# Acylphosphatase and a Nanobody: Reading an Interface One Substitution at a Time

The target is an acylphosphatase from an unclassified Desulfovibrio.

Target sequence: MPEARRCIVEGLVQGVAFRAFSRDKARSLGLSGFVRNLPDGRVETVFSGTPGAMDEFERWLGEEGSPYGRVSRITCAPYSLPDGLLGFEIRF

Starting nanobody, the first reference: DVQLVESGGGLVQPGGSLRLSCAASESIFSGYIPAWYRQGPGEQRELVAVILDDGGTFYADSVKGRFTISRDNAKNMVYLLMSNLRPEDTAVYYCNRYAWSPWGQGTQVTVSS

Modelled complex:
Amino acid sequence: MPEARRCIVEGLVQGVAFRAFSRDKARSLGLSGFVRNLPDGRVETVFSGTPGAMDEFERWLGEEGSPYGRVSRITCAPYSLPDGLLGFEIRF
Amino acid sequence: DVQLVESGGGLVQPGGSLRLSCAASESIFSGYIPAWYRQGPGEQRELVAVILDDGGTFYADSVKGRFTISRDNAKNMVYLLMSNLRPEDTAVYYCNRYAWSPWGQGTQVTVSS
Repeated sequence: MPEARRCIVEGLVQGVAFRAFSRDKARSLGLSGFVRNLPDGRVETVFSGTPGAMDEFERWLGEEGSPYGRVSRITCAPYSLPDGLLGFEIRF
Repeated sequence: DVQLVESGGGLVQPGGSLRLSCAASESIFSGYIPAWYRQGPGEQRELVAVILDDGGTFYADSVKGRFTISRDNAKNMVYLLMSNLRPEDTAVYYCNRYAWSPWGQGTQVTVSS
């Protein structure tokens, strides 16, 4: 099983509180990791938890996201999360 | 368990105003998204307003320009100032934070001519 996943989210995803909604959703699922805006207008998120929680977050990213934005594409791959990350936070 | 207590609802004429209050029994909003929701008769609960850590706010299109969400961090309180109320705003109003399970009883707002 992958230890974590990294997803890149495209669409109307900056300026619509996407990072804040992602943080609250990920925390509700017990996930560790982070979400941040990329300079090119996309959003990056890395998350780790049970396979079921990771599957649900990936579904939410692709199908829902911020109520005030719109996701057009999500690209995910396995990722190795460094030691020492606790909880889920917005990175800048 | 954390308790959420909504208050400030009532019967009001169209064009009127109400200020809703939400008290949480402990600090649950810091670092999260405080929100107001509403549920009309036979409808699903819908998100009405949110306030972010940086003070940014977002509203449902149906209430934009008429409702204002605010918070008081020291008191664990969230507020909704509703102005220029319309009959379609009639609903039970609930506070919470986004993606969180416990719900209070809500407060009824009825706008009737």

Every structure and every outcome below is computed, a forecast of how good the interface looks, and no experiment stands behind any of it.

## Ile33→Thr

Counting straight along the nanobody chain, Ile33 sits in CDR1. Its side chain rests against the target's Ala20, Phe21 and Asp24, and its backbone hydrogen-bonds to Asp24. What happens when this greasy residue becomes a small one with a hydroxyl?

Prediction: predicted affinity rises, and the mutant becomes the reference. Thr33 keeps the backbone hydrogen bond to Asp24 and adds side-chain hydrogen bonds to the target's Arg23 and Asp24. Elsewhere, the binder's Leu47 now reaches Phe21 and its Phe58 reaches Gly15. The likely reason is polarity: a hydroxyl suits a charged pair better than a hydrocarbon does.

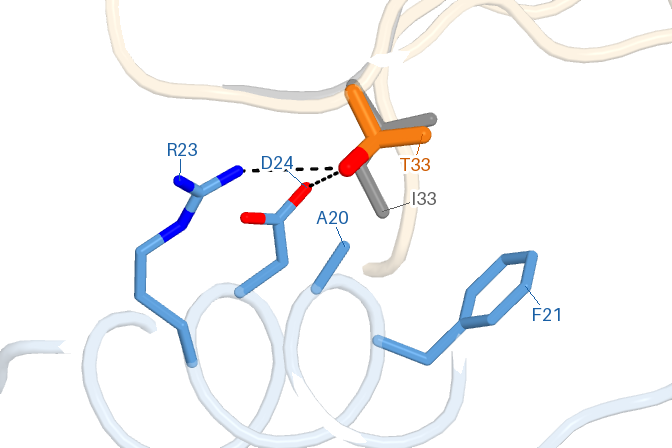
Ile33→Thr in close-up, with the old side chain in gray, the new one in orange and the target's Ala20, Phe21, Arg23 and Asp24 in blue. These views use one predicted model apiece and draw its polar contacts as dashes; a bond that most other predictions lack is treated as absent in the text.

## Gly31→Asp

Next door in CDR1, Gly31 has no side chain to offer. Its backbone hydrogen-bonds to two target arginines, Arg23 and Arg27. Does an acidic side chain here improve matters, given so much positive charge nearby?

Prediction: predicted affinity falls sharply, and the reference stands. The backbone of Asp31 still bonds to Arg27 but loses Arg23, and no salt bridge appears in the model. The binder's Tyr32 lets go of Asp24 and its Val50 lets go of Tyr68, while Trp100 picks up Arg27 and Ser28. Perhaps any side chain is too much bulk at this spot, whatever its charge.

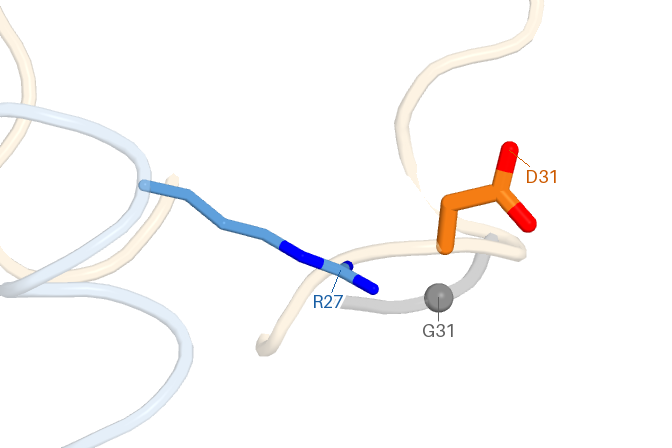
Gly31→Asp in close-up, with the target's Arg27.

## Phe58→Tyr with Ala99→Gly

Phe58, in CDR2, lies against the target's Gly15, Val16, Ala17 and Tyr68. Ala99, in CDR3, touches Lys25. This mutant adds a hydroxyl to the first and strips the methyl group from the second. Can the interface absorb both changes?

Prediction: a large fall in predicted affinity, so neither substitution is kept. The model cannot place Tyr58 or Gly99 reliably, which leaves no new contacts to interpret. One possibility is that a polar hydroxyl sits poorly among the mostly nonpolar neighbors of position 58, but the two changes come together and the blame cannot be divided.

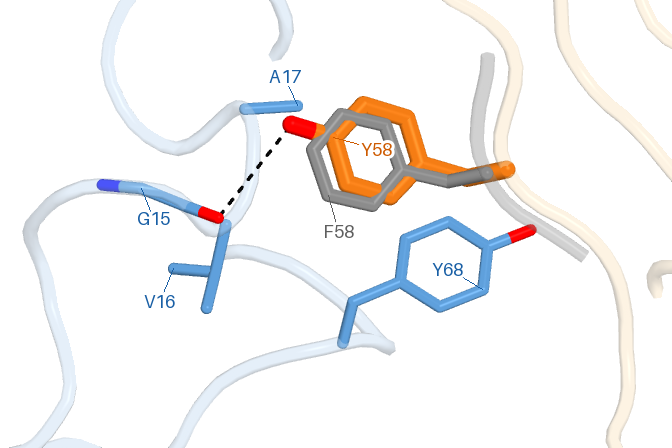
Phe58→Tyr in close-up, with the target's Gly15, Val16, Ala17 and Tyr68.

## Tyr32→Asn with Asp53→Glu

In CDR1, Tyr32 lies against the target's Asp24 and Arg27. In CDR2, Asp53 forms a salt bridge with Arg23. Asparagine is polar but has no ring; glutamate keeps the negative charge on a longer arm. Is that close enough?

Prediction: predicted affinity drops a long way, and the reference is unchanged. Asn32 only grazes Arg23, Asp24 and Arg27, and Glu53 holds no lasting contact with the target. Asparagine probably offers too little surface to replace an aromatic ring. For Glu53, keeping the charge evidently does not keep the salt bridge in this pair, though its own share of the loss is unknown.

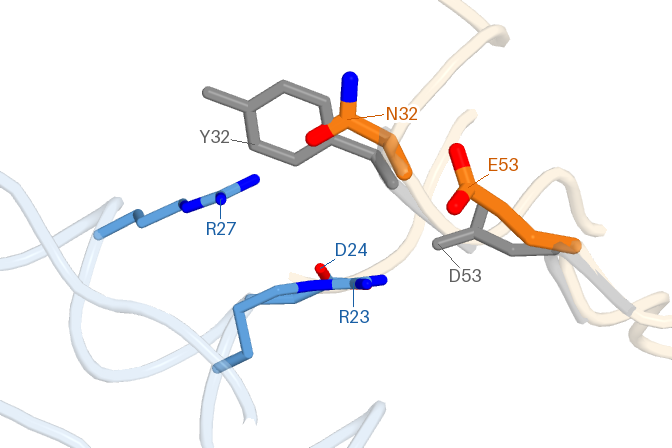
Tyr32→Asn and Asp53→Glu in close-up, with the target's Arg23, Asp24 and Arg27.

## Gly31→Tyr with Phe58→Trp

Here Gly31, whose backbone bonds to the target's Arg23 and Arg27, gains a large aromatic side chain. Phe58, resting on Gly15, Val16, Ala17 and Tyr68, trades its ring for a bigger one. Does more aromatic surface mean a better interface?

Prediction: no, predicted affinity falls heavily and the mutant is dropped. Neither Tyr31 nor Trp58 settles into a position the model trusts. Size is the natural suspect, since both replacements are larger than what they replace, but the pair does not show which one matters more.

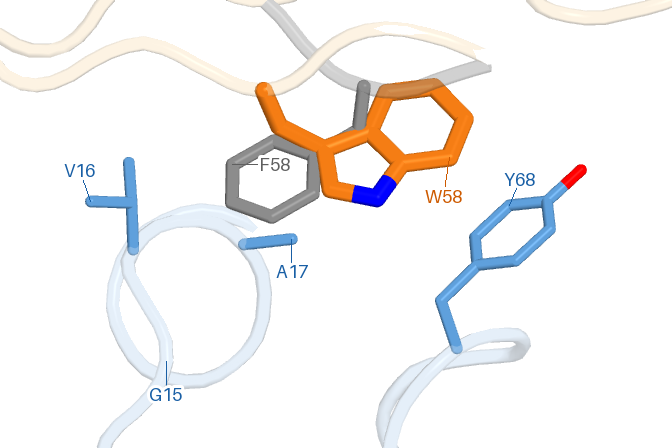
Phe58→Trp in close-up, with the target's Gly15, Val16, Ala17 and Tyr68.

## Tyr32→Ser with Tyr98→Ser

Two tyrosines become serines. Tyr32 contacts the target's Asp24 and Arg27. Tyr98, in CDR3, contacts Phe21, Asp24 and Trp60, and also hydrogen-bonds to Trp60. Serine keeps a hydroxyl but loses the ring. Which part of tyrosine is doing the work?

Prediction: predicted affinity falls by a wide margin, and both tyrosines stay. Neither serine has a dependable placement in the model. The result suggests that a hydroxyl without the ring is not enough, at least when both rings vanish together.

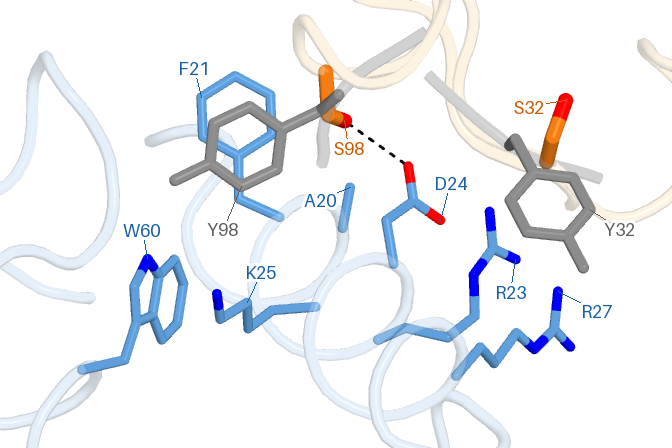
Tyr98→Ser and Tyr32→Ser in close-up, with the target's Ala20, Phe21, Arg23, Asp24, Lys25, Arg27 and Trp60.

## Tyr32→Phe

Now the reverse experiment, at one position. Tyr32 touches the target's Asp24 and Arg27; phenylalanine keeps the ring and removes only the hydroxyl. Is the ring sufficient?

Prediction: predicted affinity again falls far, and Tyr32 remains in the reference. Phe32 still lies against Arg27 but no longer meets Asp24, while the binder's Trp100 gains contact with Arg27 and Ser28. The hydroxyl's polarity probably helps beside these charged residues. Even so, the reference shows no hydrogen bond from Tyr32, so the contacts do not fully explain so large a drop.

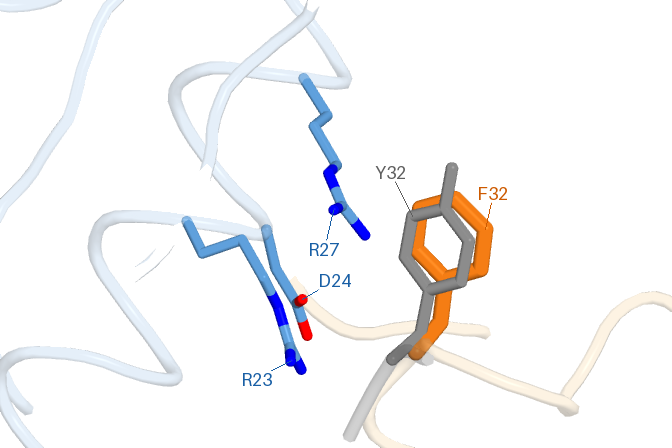
Tyr32→Phe in close-up, with the target's Arg23, Asp24 and Arg27.

## Phe58→Leu

Phe58 returns, this time alone. It spans the target's Gly15, Val16, Ala17 and Tyr68. Leucine is also hydrophobic, but smaller and not aromatic. Will any greasy side chain do?

Prediction: predicted affinity falls, plainly though not drastically, and the reference keeps Phe58. Leu58 holds on to Tyr68 and even gains a backbone hydrogen bond to it, but contact with Gly15, Val16 and Ala17 is gone. The smaller side chain likely covers too little of the surface, and the extra hydrogen bond does not make up for it.

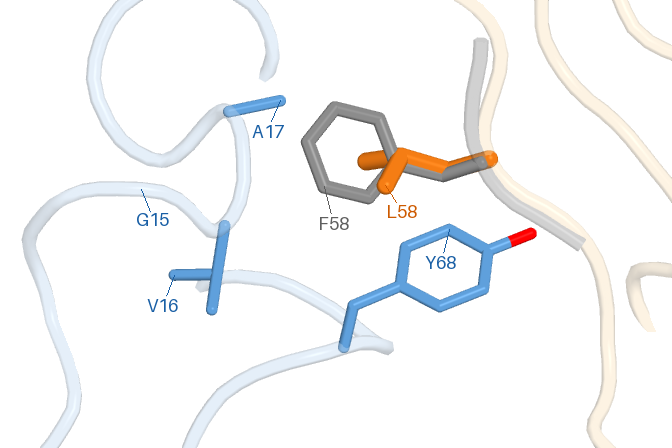
Phe58→Leu in close-up, with the target's Gly15, Val16, Ala17 and Tyr68.

## Thr33→Met with Ala99→Trp

Thr33 hydrogen-bonds to the target's Arg23 and Asp24 through its side chain, and to Asp24 through its backbone. Ala99 touches Lys25. Methionine brings length without a hydroxyl, and tryptophan brings the largest side chain of all. Do they find room?

Prediction: a steep fall in predicted affinity, with neither substitution carried forward. The model gives no trustworthy position for Met33 or Trp99. Methionine cannot replace the threonine's hydrogen bonds, which may be part of the trouble, but tryptophan's bulk could matter as much.

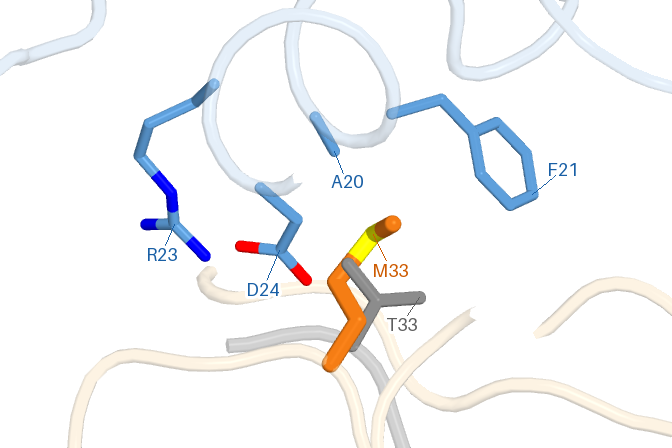
Thr33→Met in close-up, with the target's Ala20, Phe21, Arg23 and Asp24.

## Leu52→Phe with Tyr98→Asn

Leu52, in CDR2, makes a modest contact with the target's Ala17. Tyr98 does far more, touching Phe21, Asp24 and Trp60 and hydrogen-bonding to Trp60. One position gains a ring and the other loses one. Is that an even trade?

Prediction: predicted affinity falls greatly, and the reference is retained. Phe52 and Asn98 both lack a reliable placement. Losing the aromatic ring at 98 is a plausible cause, in keeping with the serine mutant, though Phe52 cannot be cleared.

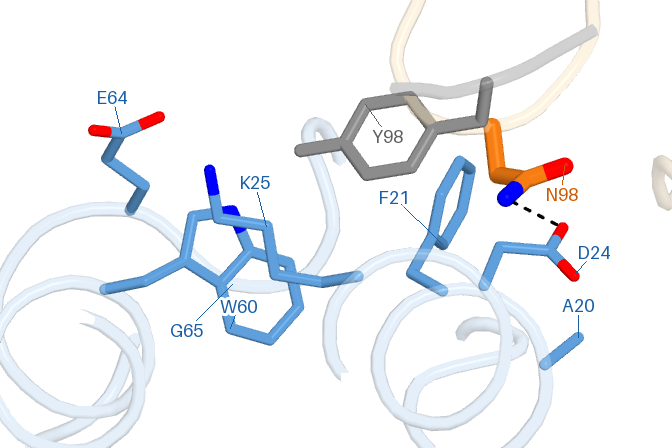
Tyr98→Asn in close-up, with the target's Ala20, Phe21, Asp24, Lys25, Trp60, Glu64 and Gly65.

## Leu52→Ile with Tyr59→Arg

Leu52 again rests on the target's Ala17, and its CDR2 neighbor Tyr59 merely brushes Tyr68. Isoleucine has the same atoms as leucine, branched differently, while arginine swaps a ring for a positive charge. Does either change register?

Prediction: predicted affinity rises, and both substitutions enter the reference. Ile52 now meets Ala20 instead of Ala17, and Arg59 still only brushes Tyr68. A small hydrophobic side chain suits a small alanine, which may explain why Ile52 is welcome. The contacts do not show where the gain comes from, and the two substitutions are never separated.

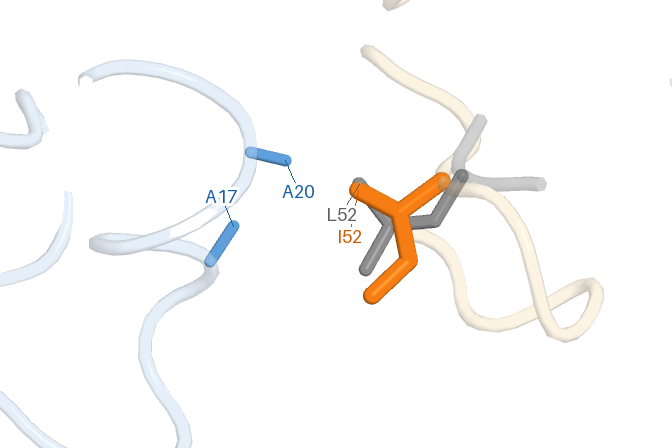
Leu52→Ile in close-up, with the target's Ala17 and Ala20.

## Gly31→Asp with Phe58→His

Asp31 reappears in the new reference, now with a partner. Gly31 bonds through its backbone to the target's Arg23 and Arg27; Phe58 covers Gly15, Val16, Ala17 and Tyr68. Histidine is aromatic but polar. Does the combination fare differently?

Prediction: predicted affinity falls far, and neither change is kept. Asp31 once more keeps its backbone bond to Arg27 and loses Arg23. His58 stays against Val16, Ala17 and Tyr68 and adds a backbone hydrogen bond to Tyr68, but loses Gly15. Since Asp31 alone already brings a large fall, the pair says little about histidine itself.

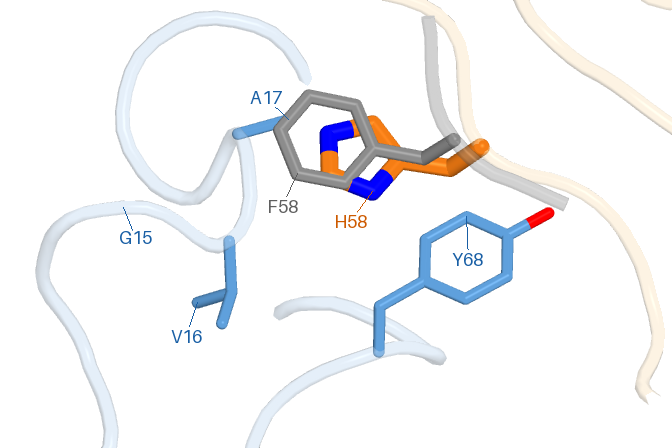
Phe58→His in close-up, with the target's Gly15, Val16, Ala17 and Tyr68.

## Tyr98→Pro

Tyr98 is tested by itself. In the reference it contacts the target's Phe21, Asp24 and Trp60, with a hydrogen bond to Trp60. What survives when a compact, rigid proline takes its place?

Prediction: predicted affinity falls sharply, so Tyr98 stays. Pro98 touches only Phe21; Asp24, Trp60 and the hydrogen bond are all lost. Proline has neither an aromatic ring nor a hydroxyl, so it probably cannot stand in for either half of tyrosine.

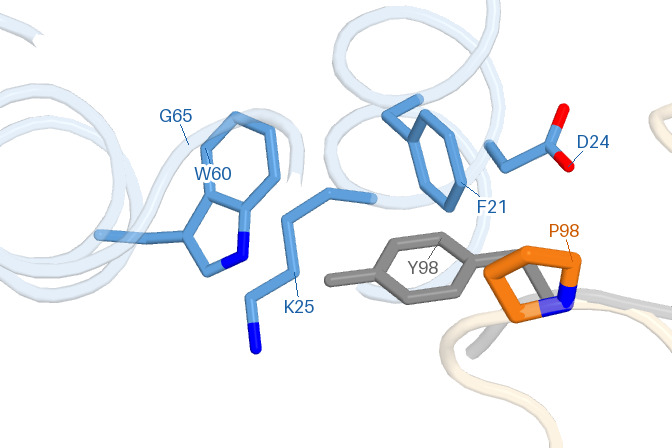
Tyr98→Pro in close-up, with the target's Phe21, Asp24, Lys25, Trp60 and Gly65.

## Ile52→Tyr

Ile52 sits against the target's Ala20. Tyrosine serves well at other positions in this binder. Does it serve here?

Prediction: predicted affinity falls a long way, and Ile52 holds its place. The model finds no firm position for Tyr52. The likeliest explanation is size: a large ring where a medium aliphatic side chain fits.

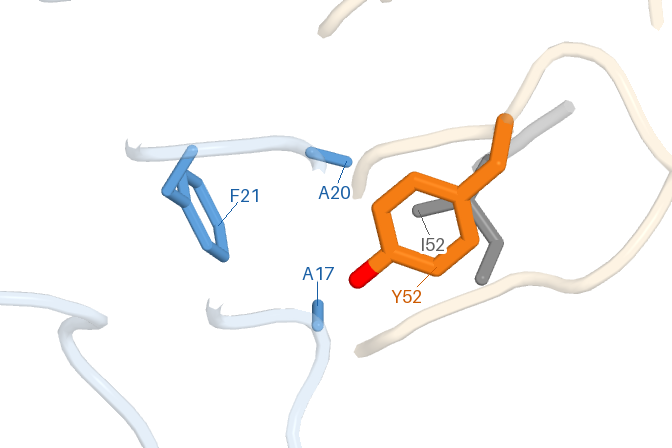
Ile52→Tyr in close-up, with the target's Ala17, Ala20 and Phe21.

## Ala99→Tyr

Ala99 makes one small contact, with the target's Lys25. Tyrosine could reach much further. Does a richer set of contacts pay off?

Prediction: predicted affinity falls heavily, and the alanine remains. Yet Tyr99 does reach further: it touches Asp24, Lys25 and Trp60 and hydrogen-bonds to Trp60. Meanwhile the binder's Leu47 loses Phe21 and Pro67, and Tyr98 loses Asp24. The bulky newcomer seems to gain its contacts at its neighbors' expense.

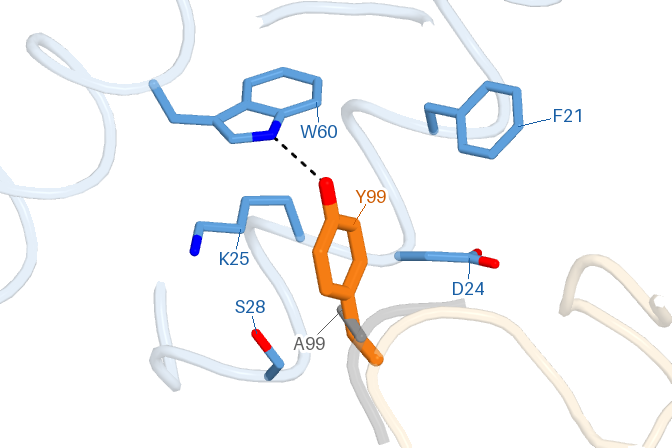
Ala99→Tyr in close-up, with the target's Phe21, Asp24, Lys25, Ser28 and Trp60.

## Thr33→Pro

Thr33 hydrogen-bonds to the target's Arg23 and Asp24 with its side chain, and to Asp24 with its backbone. Can proline, similar in size but rigid and without a hydroxyl, hold the same ground?

Prediction: predicted affinity falls by a large margin, and Thr33 stays. Pro33 has no placement worth trusting. Its side chain cannot form hydrogen bonds, which probably costs it the polar contacts that threonine makes.

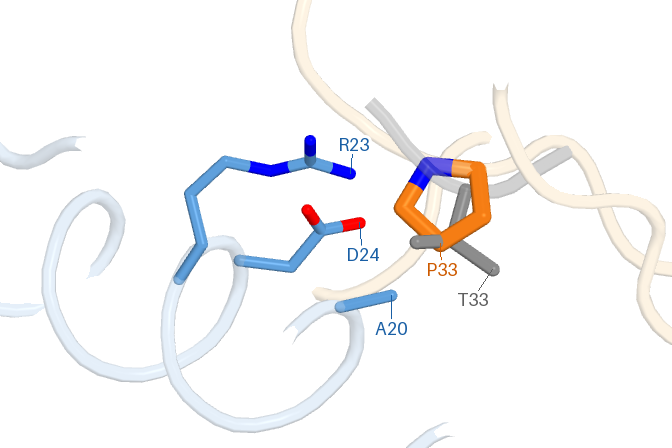
Thr33→Pro in close-up, with the variant laid onto the earlier design's pose and the target's Ala20, Arg23 and Asp24 shown.

## The final design

The overall best is the reference carrying Thr33, Ile52 and Arg59. Its predicted affinity is far above that of the starting nanobody, and its modelled interface is a confident one.

Final sequence: DVQLVESGGGLVQPGGSLRLSCAASESIFSGYTPAWYRQGPGEQRELVAVIIDDGGTFRADSVKGRFTISRDNAKNMVYLLMSNLRPEDTAVYYCNRYAWSPWGQGTQVTVSS

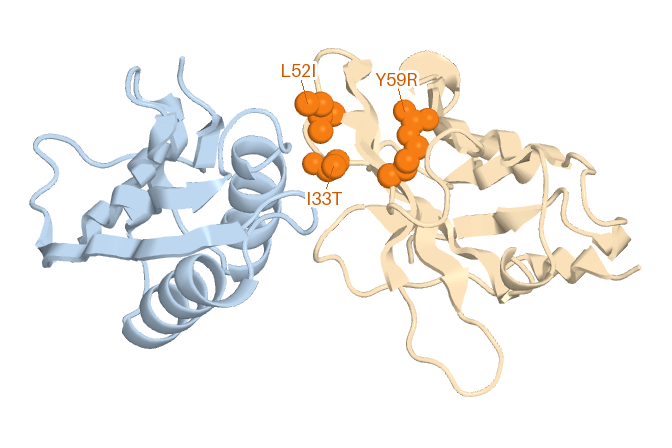
The whole final complex, with the target in pale blue, the binder in pale orange and the side chains that differ from the start as orange spheres.

## What this target wants from a binder

The predictions favor a polar CDR1 facing the target's Arg23, Asp24 and Arg27. Position 31 does best as glycine, and aspartate there is costly. Position 32 wants a complete tyrosine, since removing the hydroxyl alone brings a large fall. Position 33 favors threonine over isoleucine, and proline fails there.

In CDR2, position 58 calls for phenylalanine against Gly15, Val16, Ala17 and Tyr68. Leucine is weaker, while tyrosine, tryptophan and histidine fail only in company, so their own effects remain open. Position 52 accepts a medium aliphatic residue and rejects tyrosine. Isoleucine arrives together with Arg59, so the credit is shared. Asp53 supplies a salt bridge to Arg23, and glutamate is doubtful there, though never tried alone.

In CDR3, position 98 needs tyrosine for Phe21, Asp24 and Trp60, and proline is a poor substitute. Position 99 should stay small: tyrosine there adds contacts but disturbs its neighbors. Leu47 and Val50 also touch the target, but no substitution tests them.

The broad lesson is to match polarity to the charged helix, keep the aromatic rings where they already fit, and avoid adding bulk at positions 31, 52 and 99. More contacts do not guarantee a better prediction.